Edits to a nanobody against UPF0235 protein BWX66_01498

The target was the bacterial UPF0235 protein BWX66_01498: MSWIEQRNDGVVVLISVRPRASRSAVTGISGGRLRVEVNSAPQDGEATRQALETLAKAVGAKASDATLLQGATNRHKVVFIAGVQVDECKKRLGID

The starting nanobody binder, numbered sequentially like the target, was: EVQLVESGGGLVQAGGSLRLSCVASGITISKNTLAWYRQPPGNERDWVATIHKGKPFYADSVKGRFTVSRDNAKNTLYLQMNSLEPEDTATYYCWDQDNNIWGQGTLVTVSS

Folding the sequences together gives this model.
Amino acid sequence: MSWIEQRNDGVVVLISVRPRASRSAVTGISGGRLRVEVNSAPQDGEATRQALETLAKAVGAKASDATLLQGATNRHKVVFIAGVQVDECKKRLGID
Amino acid sequence: EVQLVESGGGLVQAGGSLRLSCVASGITISKNTLAWYRQPPGNERDWVATIHKGKPFYADSVKGRFTVSRDNAKNTLYLQMNSLEPEDTATYYCWDQDNNIWGQGTLVTVSS
């Protein structure tokens, strides 16, 4: 199962959000999902918002280009990011 | 005070159609990312559809049967549901991603 796929003018990324981290960062792949650490508490909204912002920045996109497609109440999320390509994302994240 | 209020749910036979509405008050939703989720009895909320920058996205289970749209003049998000199946039975919620606001839900029951 691929953690990232090309879809139209953007990418779909499978992520797992870890709250209460010491920093907000994309930290690698685990269990077929891109691990996104955020420093907020696990309360809805804020952890999700920080995860989308952290992921978008890491791949060179704006936070406003990221939208949640699955997992509004689940740490396992599916995110669409407009205006980027799979190869660019992998290069920026340092992941093949 | 900010609210999203869903309406249009009800009982419908398999193969039927319903249109759900989500009216926003206290905010303008015209540029926001908006979604429909559904919660089947005894289960978690599952994603149904999203409209983001005017572009619709659908869960695989509803593609070709459901259409999400927005009427900016009425500050309302819609979900047109066609070819309904018993597995579509759920409470349907609208969600404003930008503000992290949920509606109260509207129950859809599809009988065989």

All structures and binding effects described here were inferred by computation rather than measured.

When T50L/K53Q/K55S was introduced into the binder, predicted binding weakened greatly. In the starting CDR2, T50 had grazed target strand residues T67, L68 and L69, K53 had bonded to the target's S64 backbone and D65, and K55 had formed a salt bridge with target D9. The variant could not be placed reliably, so lost charge pairing and crowding by leucine were both possible causes. The starting design remained the template, the best design so far and the base for further edits.

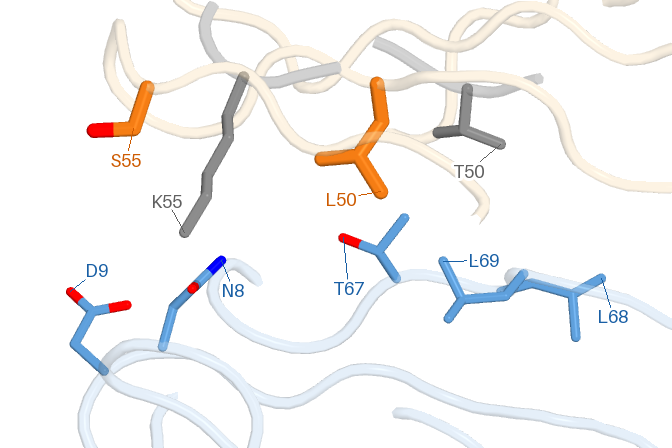
T50L and K55S near target D9 and T67 to L69, with old side chains gray, new ones orange and target residues blue. Throughout, dashed lines are the polar contacts of just the one model drawn; the text counts only contacts that most of the models share.

With H52K/D98N, the binder was predicted to grip the target better. In CDR2, H52 had only rested against target T67. The longer, flexible lysine kept that contact and hydrogen bonded to T67 and the target backbone at S64 and A66. Position 98 in CDR3 made no steady contact either way. The new bonds plausibly outweighed the loss of binder K53's salt bridge and binder Q97's hydrogen bonds. This design became the template.

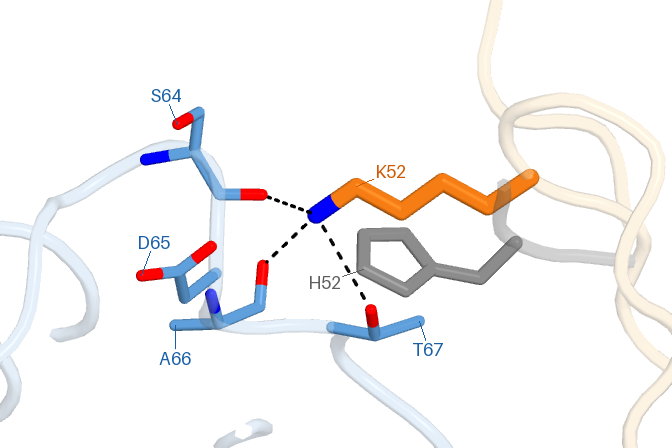
H52K beside target S64, D65, A66 and T67.

Following G54T/K55Y, the modelled complex was about equally stable. Binder K55 gave up its salt bridge to target D9, and neither new CDR2 residue engaged the target steadily, suggesting that this bridge contributed little. Neither edit was kept.

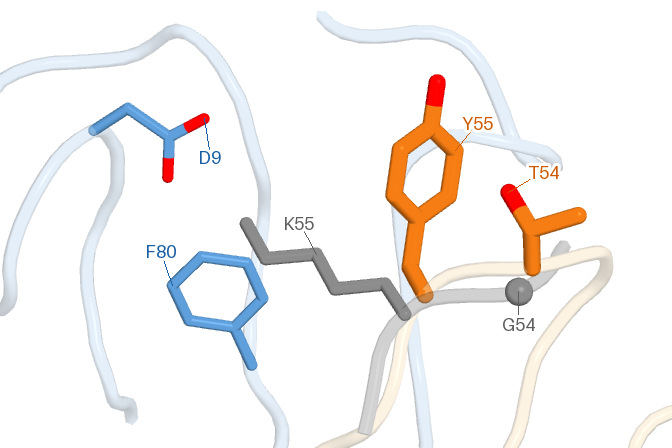
K55Y and G54T near target D9 and F80.

The T50L/K55Y/F57Y change severely hurt predicted binding. Binder F57, in CDR2, had lain against target T67, L69 and F80, and no dependable binding mode emerged for the variant. Since K55Y had just been tolerated, the bulkier residue at 50 or the added hydroxyl at 57 was the likelier cause. The template stood.

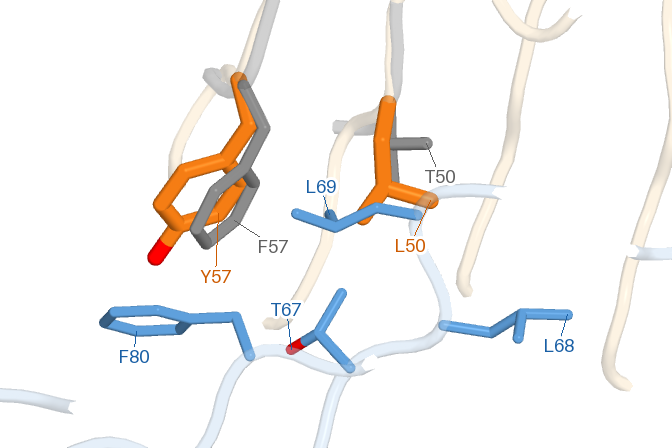
F57Y and T50L, laid onto the template's pose, near target T67 to L69 and F80.

Variant K55Y/P56L/N99S behaved computationally as an improved binder. This time Y55 replaced the lysine's salt bridge with a hydrogen bond to target D9 and lay against D9, F80 and A82, a mixed surface suited to an aromatic ring with a polar tip. Binder Q97 gained hydrogen bonds to the target backbone at A66 and L68. Positions 56 and 99 made no steady contact, although removing proline may have let CDR2 seat the tyrosine. All three edits entered the template.

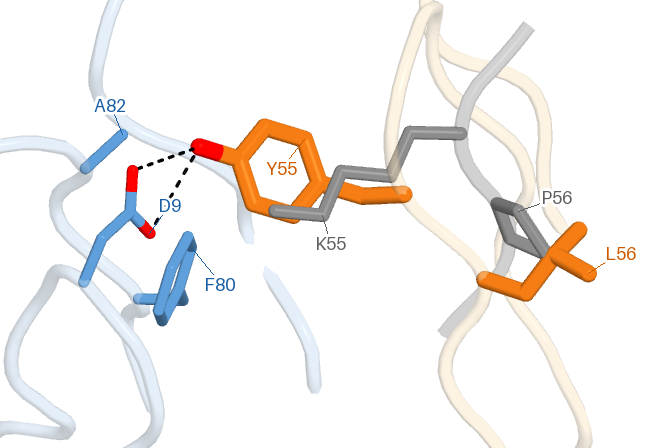
K55Y and P56L near target D9, F80 and A82.

When W95Y/Q97Y was introduced, predicted binding fell sharply. In CDR3, W95 had covered target L68 and A72 while Q97 bonded to the strand backbone. The variant's placement was uncertain, but tyrosine offers less nonpolar surface than tryptophan and lacks glutamine's amide, so either edit could have mattered. Both were dropped.

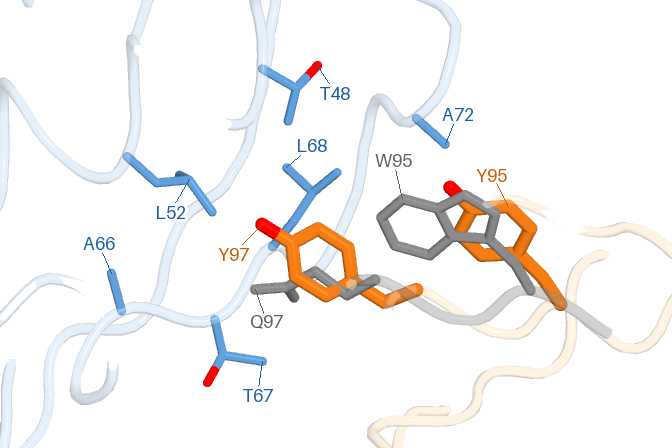
Q97Y and W95Y near target L52, A66 to L68 and A72.

With T50G/F57Y, the binder was expected to grip the target far worse, and it found no reliable position. Glycine removed the side chain that had brushed target T67 to L69, while tyrosine added a polar group to the ring meeting target L69 and F80. Their effects could not be separated, and the template was retained.

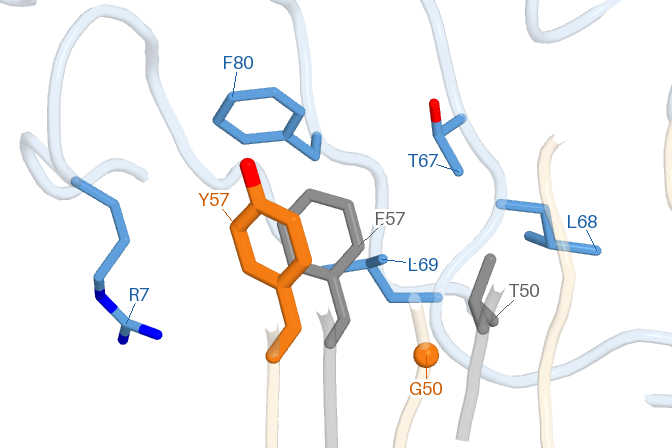
F57Y and T50G near target R7, T67 to L69 and F80.

Following F57L/W95F/Q97E, the predicted complex was much less stable and its arrangement unresolved. The edits shrank the binder side chains covering target L69, F80, L68 and A72. Glutamate at 97 also could not donate hydrogen bonds to the target backbone as glutamine could. None was carried forward.

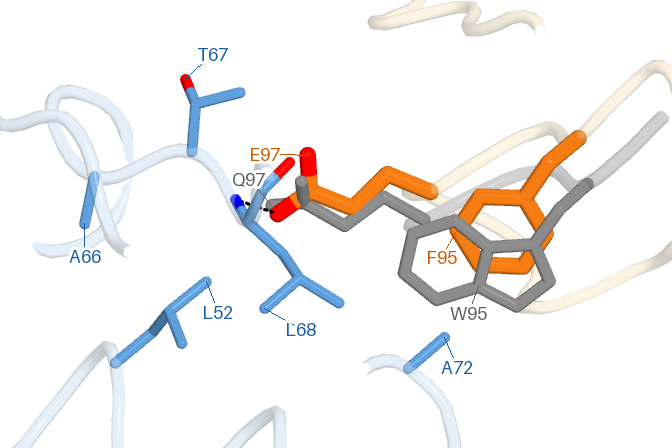
Q97E and W95F near target L52, A66 to L68 and A72.

The N32R/N100S change helped predicted binding. Position 32 in CDR1 had no steady contact before or after. In CDR3, N100 had bonded to the target's D44 backbone and rested on G45, whereas the smaller serine only skimmed G45. Binder Q97 newly reached target helix residue L52, but the contacts did not clearly explain the gain. This design became the template.

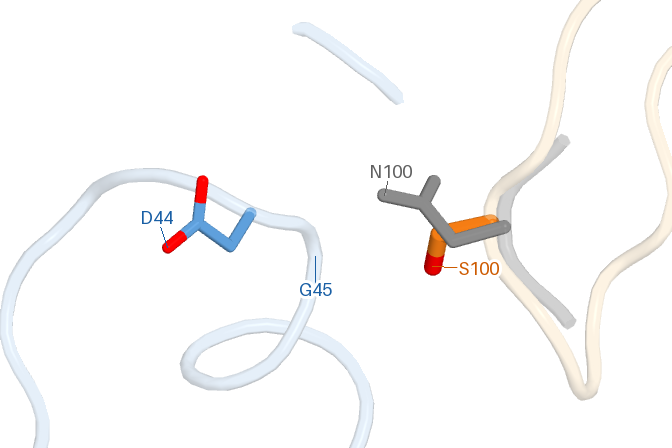
N100S beside target D44 and G45.

Variant Y55M/S100R behaved as a severely compromised binder in the prediction. M55 still touched target F80 but lost the tyrosine's hold on D9. R100 bonded to the target's D44 backbone and paired with E46, yet approached the like-charged R49, and binder Q97 left target L52. Repulsion and the missing hydroxyl may both have contributed. The edits were discarded.

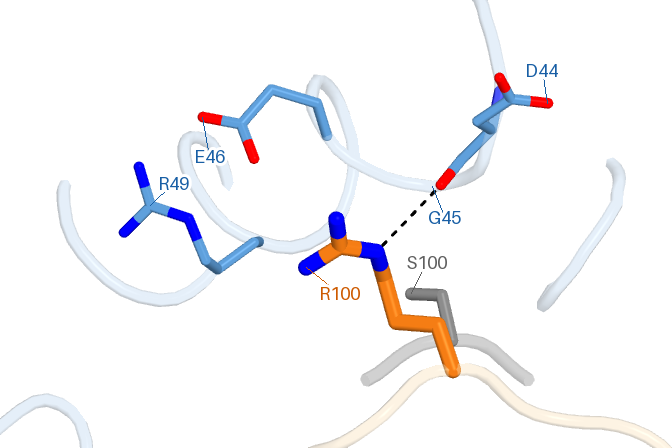
S100R among target D44, G45, E46 and R49.

When T50A/F57Y was introduced, predicted binding weakened greatly. A50 retained only a glancing contact with target L69, while Y57 met target L69 and F80 as phenylalanine had. These small differences did not account for so large a loss, although a hydroxyl may be unwelcome on that nonpolar patch. The template was unchanged.

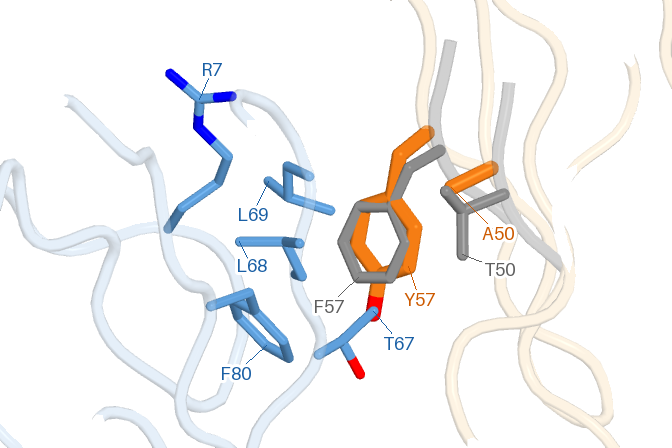
F57Y and T50A near target R7, T67 to L69 and F80.

With T50I/S100G, the binder's predicted grip was far worse. I50 pressed more fully against target L69, but binder framework residue W47 lost its hydrogen bond to the L69 backbone. G100 skimmed target G45 just as serine had. Isoleucine may have displaced a useful neighbouring contact, though added CDR3 flexibility could not be excluded. Neither edit was adopted.

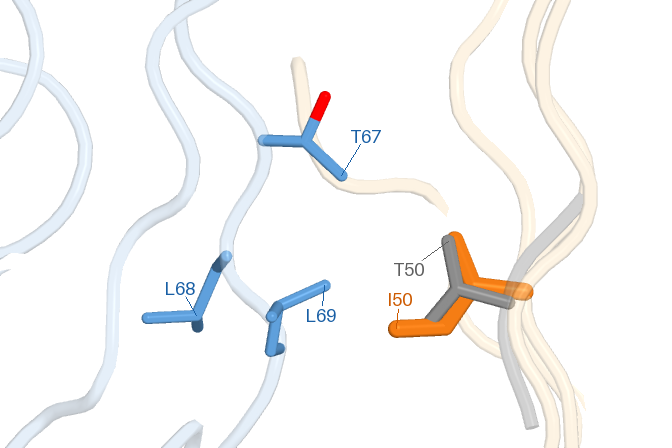
T50I beside target T67, L68 and L69.

Following K52H/L56T/S100N, the modelled complex was much less stable. Histidine stayed against target T67 but lost the lysine's hydrogen bonds to S64 and T67. T56 made no steady contact, and N100 returned to target G45 while binder W102 left target T73. The result was consistent with a role for K52 without isolating it, and the template stood.

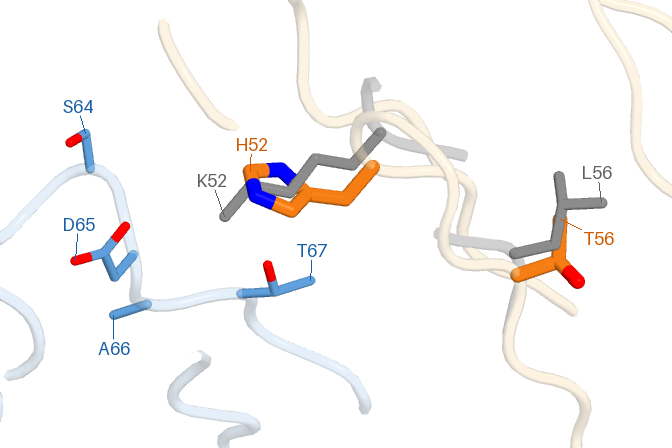
K52H and L56T near target S64 to T67.

The K52F/Y55S change hurt predicted binding. F52 spread across target D65, A66, T67 and F80 but could not make the lysine's hydrogen bonds, and the short S55 lost touch with D9 and F80. Broader packing and a restored bridge from binder K53 to target D65 apparently did not compensate. The edits were not kept.

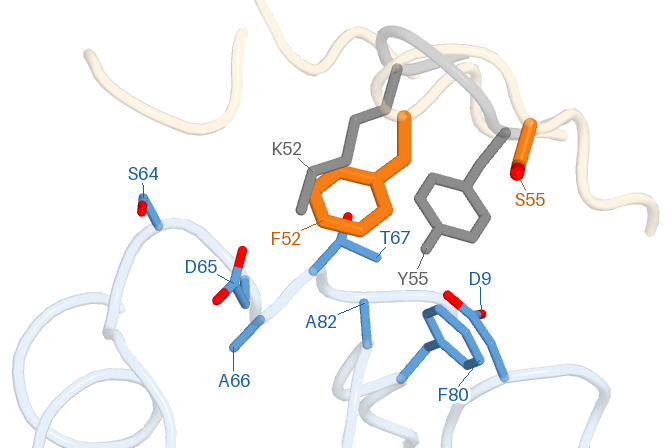
K52F and Y55S near target D9, S64 to T67 and F80.

Variant K52H/K53R behaved as a weaker predicted binder. H52 again lacked the lysine's hydrogen bonds. R53 bonded to the target's S64 backbone and paired with D65, where the template's K53 had no steady contact. This suggested that the site was better served from position 52, and the template was retained.

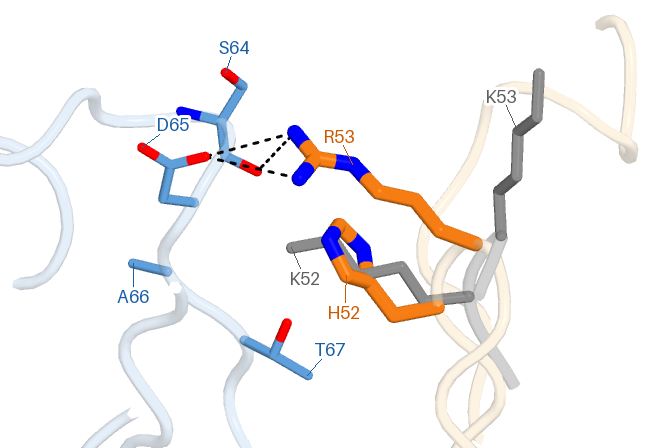
K52H and K53R near target S64 to T67.

When T33R/T50K/K52E was introduced, predicted binding dropped steeply and no trustworthy arrangement was found. Long, charged side chains replaced binder threonines that had brushed target T67, from CDR1 and CDR2. Glutamate at 52 removed a hydrogen bond donor and put negative charge near target D65. Crowding or repulsion could have been responsible, and all three edits were dropped.

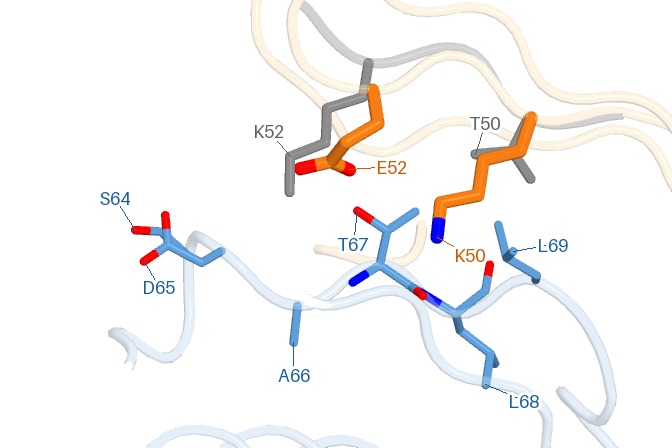
K52E and T50K, laid onto the template's pose, near target S64 to L69.

With T50Q/Y55F, the binder was predicted to grip far worse and could not be positioned with confidence. Phenylalanine lacked the hydroxyl for bonding to target D9, and glutamine lengthened the side chain facing target T67 to L69. Either could have caused the loss, and neither was kept.

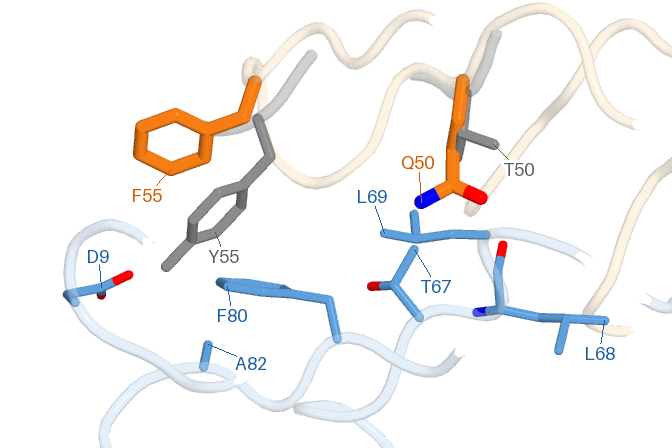
Y55F and T50Q, laid onto the template's pose, near target D9, T67 to L69 and F80.

Following K52R/Y55L/S100D, the computed complex was much less stable. R52 reproduced the lysine's contacts with target S64 and T67, whereas L55 kept target F80 but lost D9. D100 bonded to the target's G45 backbone, though it brought negative charge to a stretch containing D44 and E46. The edits at 55 and 100 thus seemed the likelier causes, and the template stood.

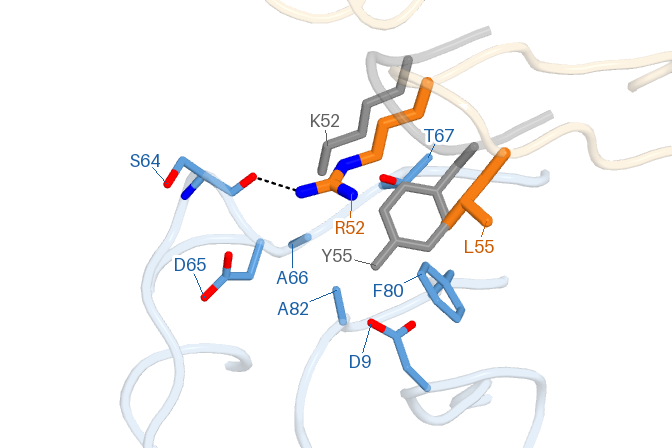
K52R and Y55L near target D9, S64 to T67 and F80.

The best design carried N32R/H52K/K55Y/P56L/D98N/N99S/N100S and was predicted to bind far better than the start, with a confidently modelled interface. Its sequence was: EVQLVESGGGLVQAGGSLRLSCVASGITISKRTLAWYRQPPGNERDWVATIKKGYLFYADSVKGRFTVSRDNAKNTLYLQMNSLEPEDTATYYCWDQNSSIWGQGTLVTVSS

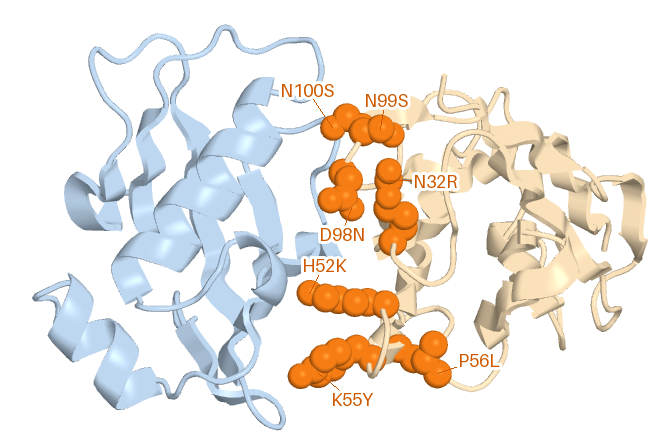
The final complex, with the target pale blue, the binder pale orange and side chains that differ from the start as orange spheres.

Overall, the predictions favored a binder that combined backbone hydrogen bonds with aromatic packing along target S64 to T73. Binder framework residues Y37 and W47 bonded to the target backbone at A72 and L69, and W102 covered A72 and T73. F57 lay on target L69 and F80, and W95 on L68 and A72. Preferred polar contacts came from a long hydrogen bond donor at binder position 52, a glutamine at 97 for the target's A66 and L68 backbone, and a tyrosine at 55, alongside L56, spanning target D9 and F80.

The predictions also favored keeping T50 despite its light contact, since every design with a larger or smaller residue there fared far worse, and they favored serine at 100. Changes to avoid included smaller aromatic or aliphatic replacements at 57 and 95, a hydroxyl at 57, loss of hydrogen bonding at 52, 55 or 97, and charge at 100. Because edits were always tested in combination, these preferences remained inferences about individual positions.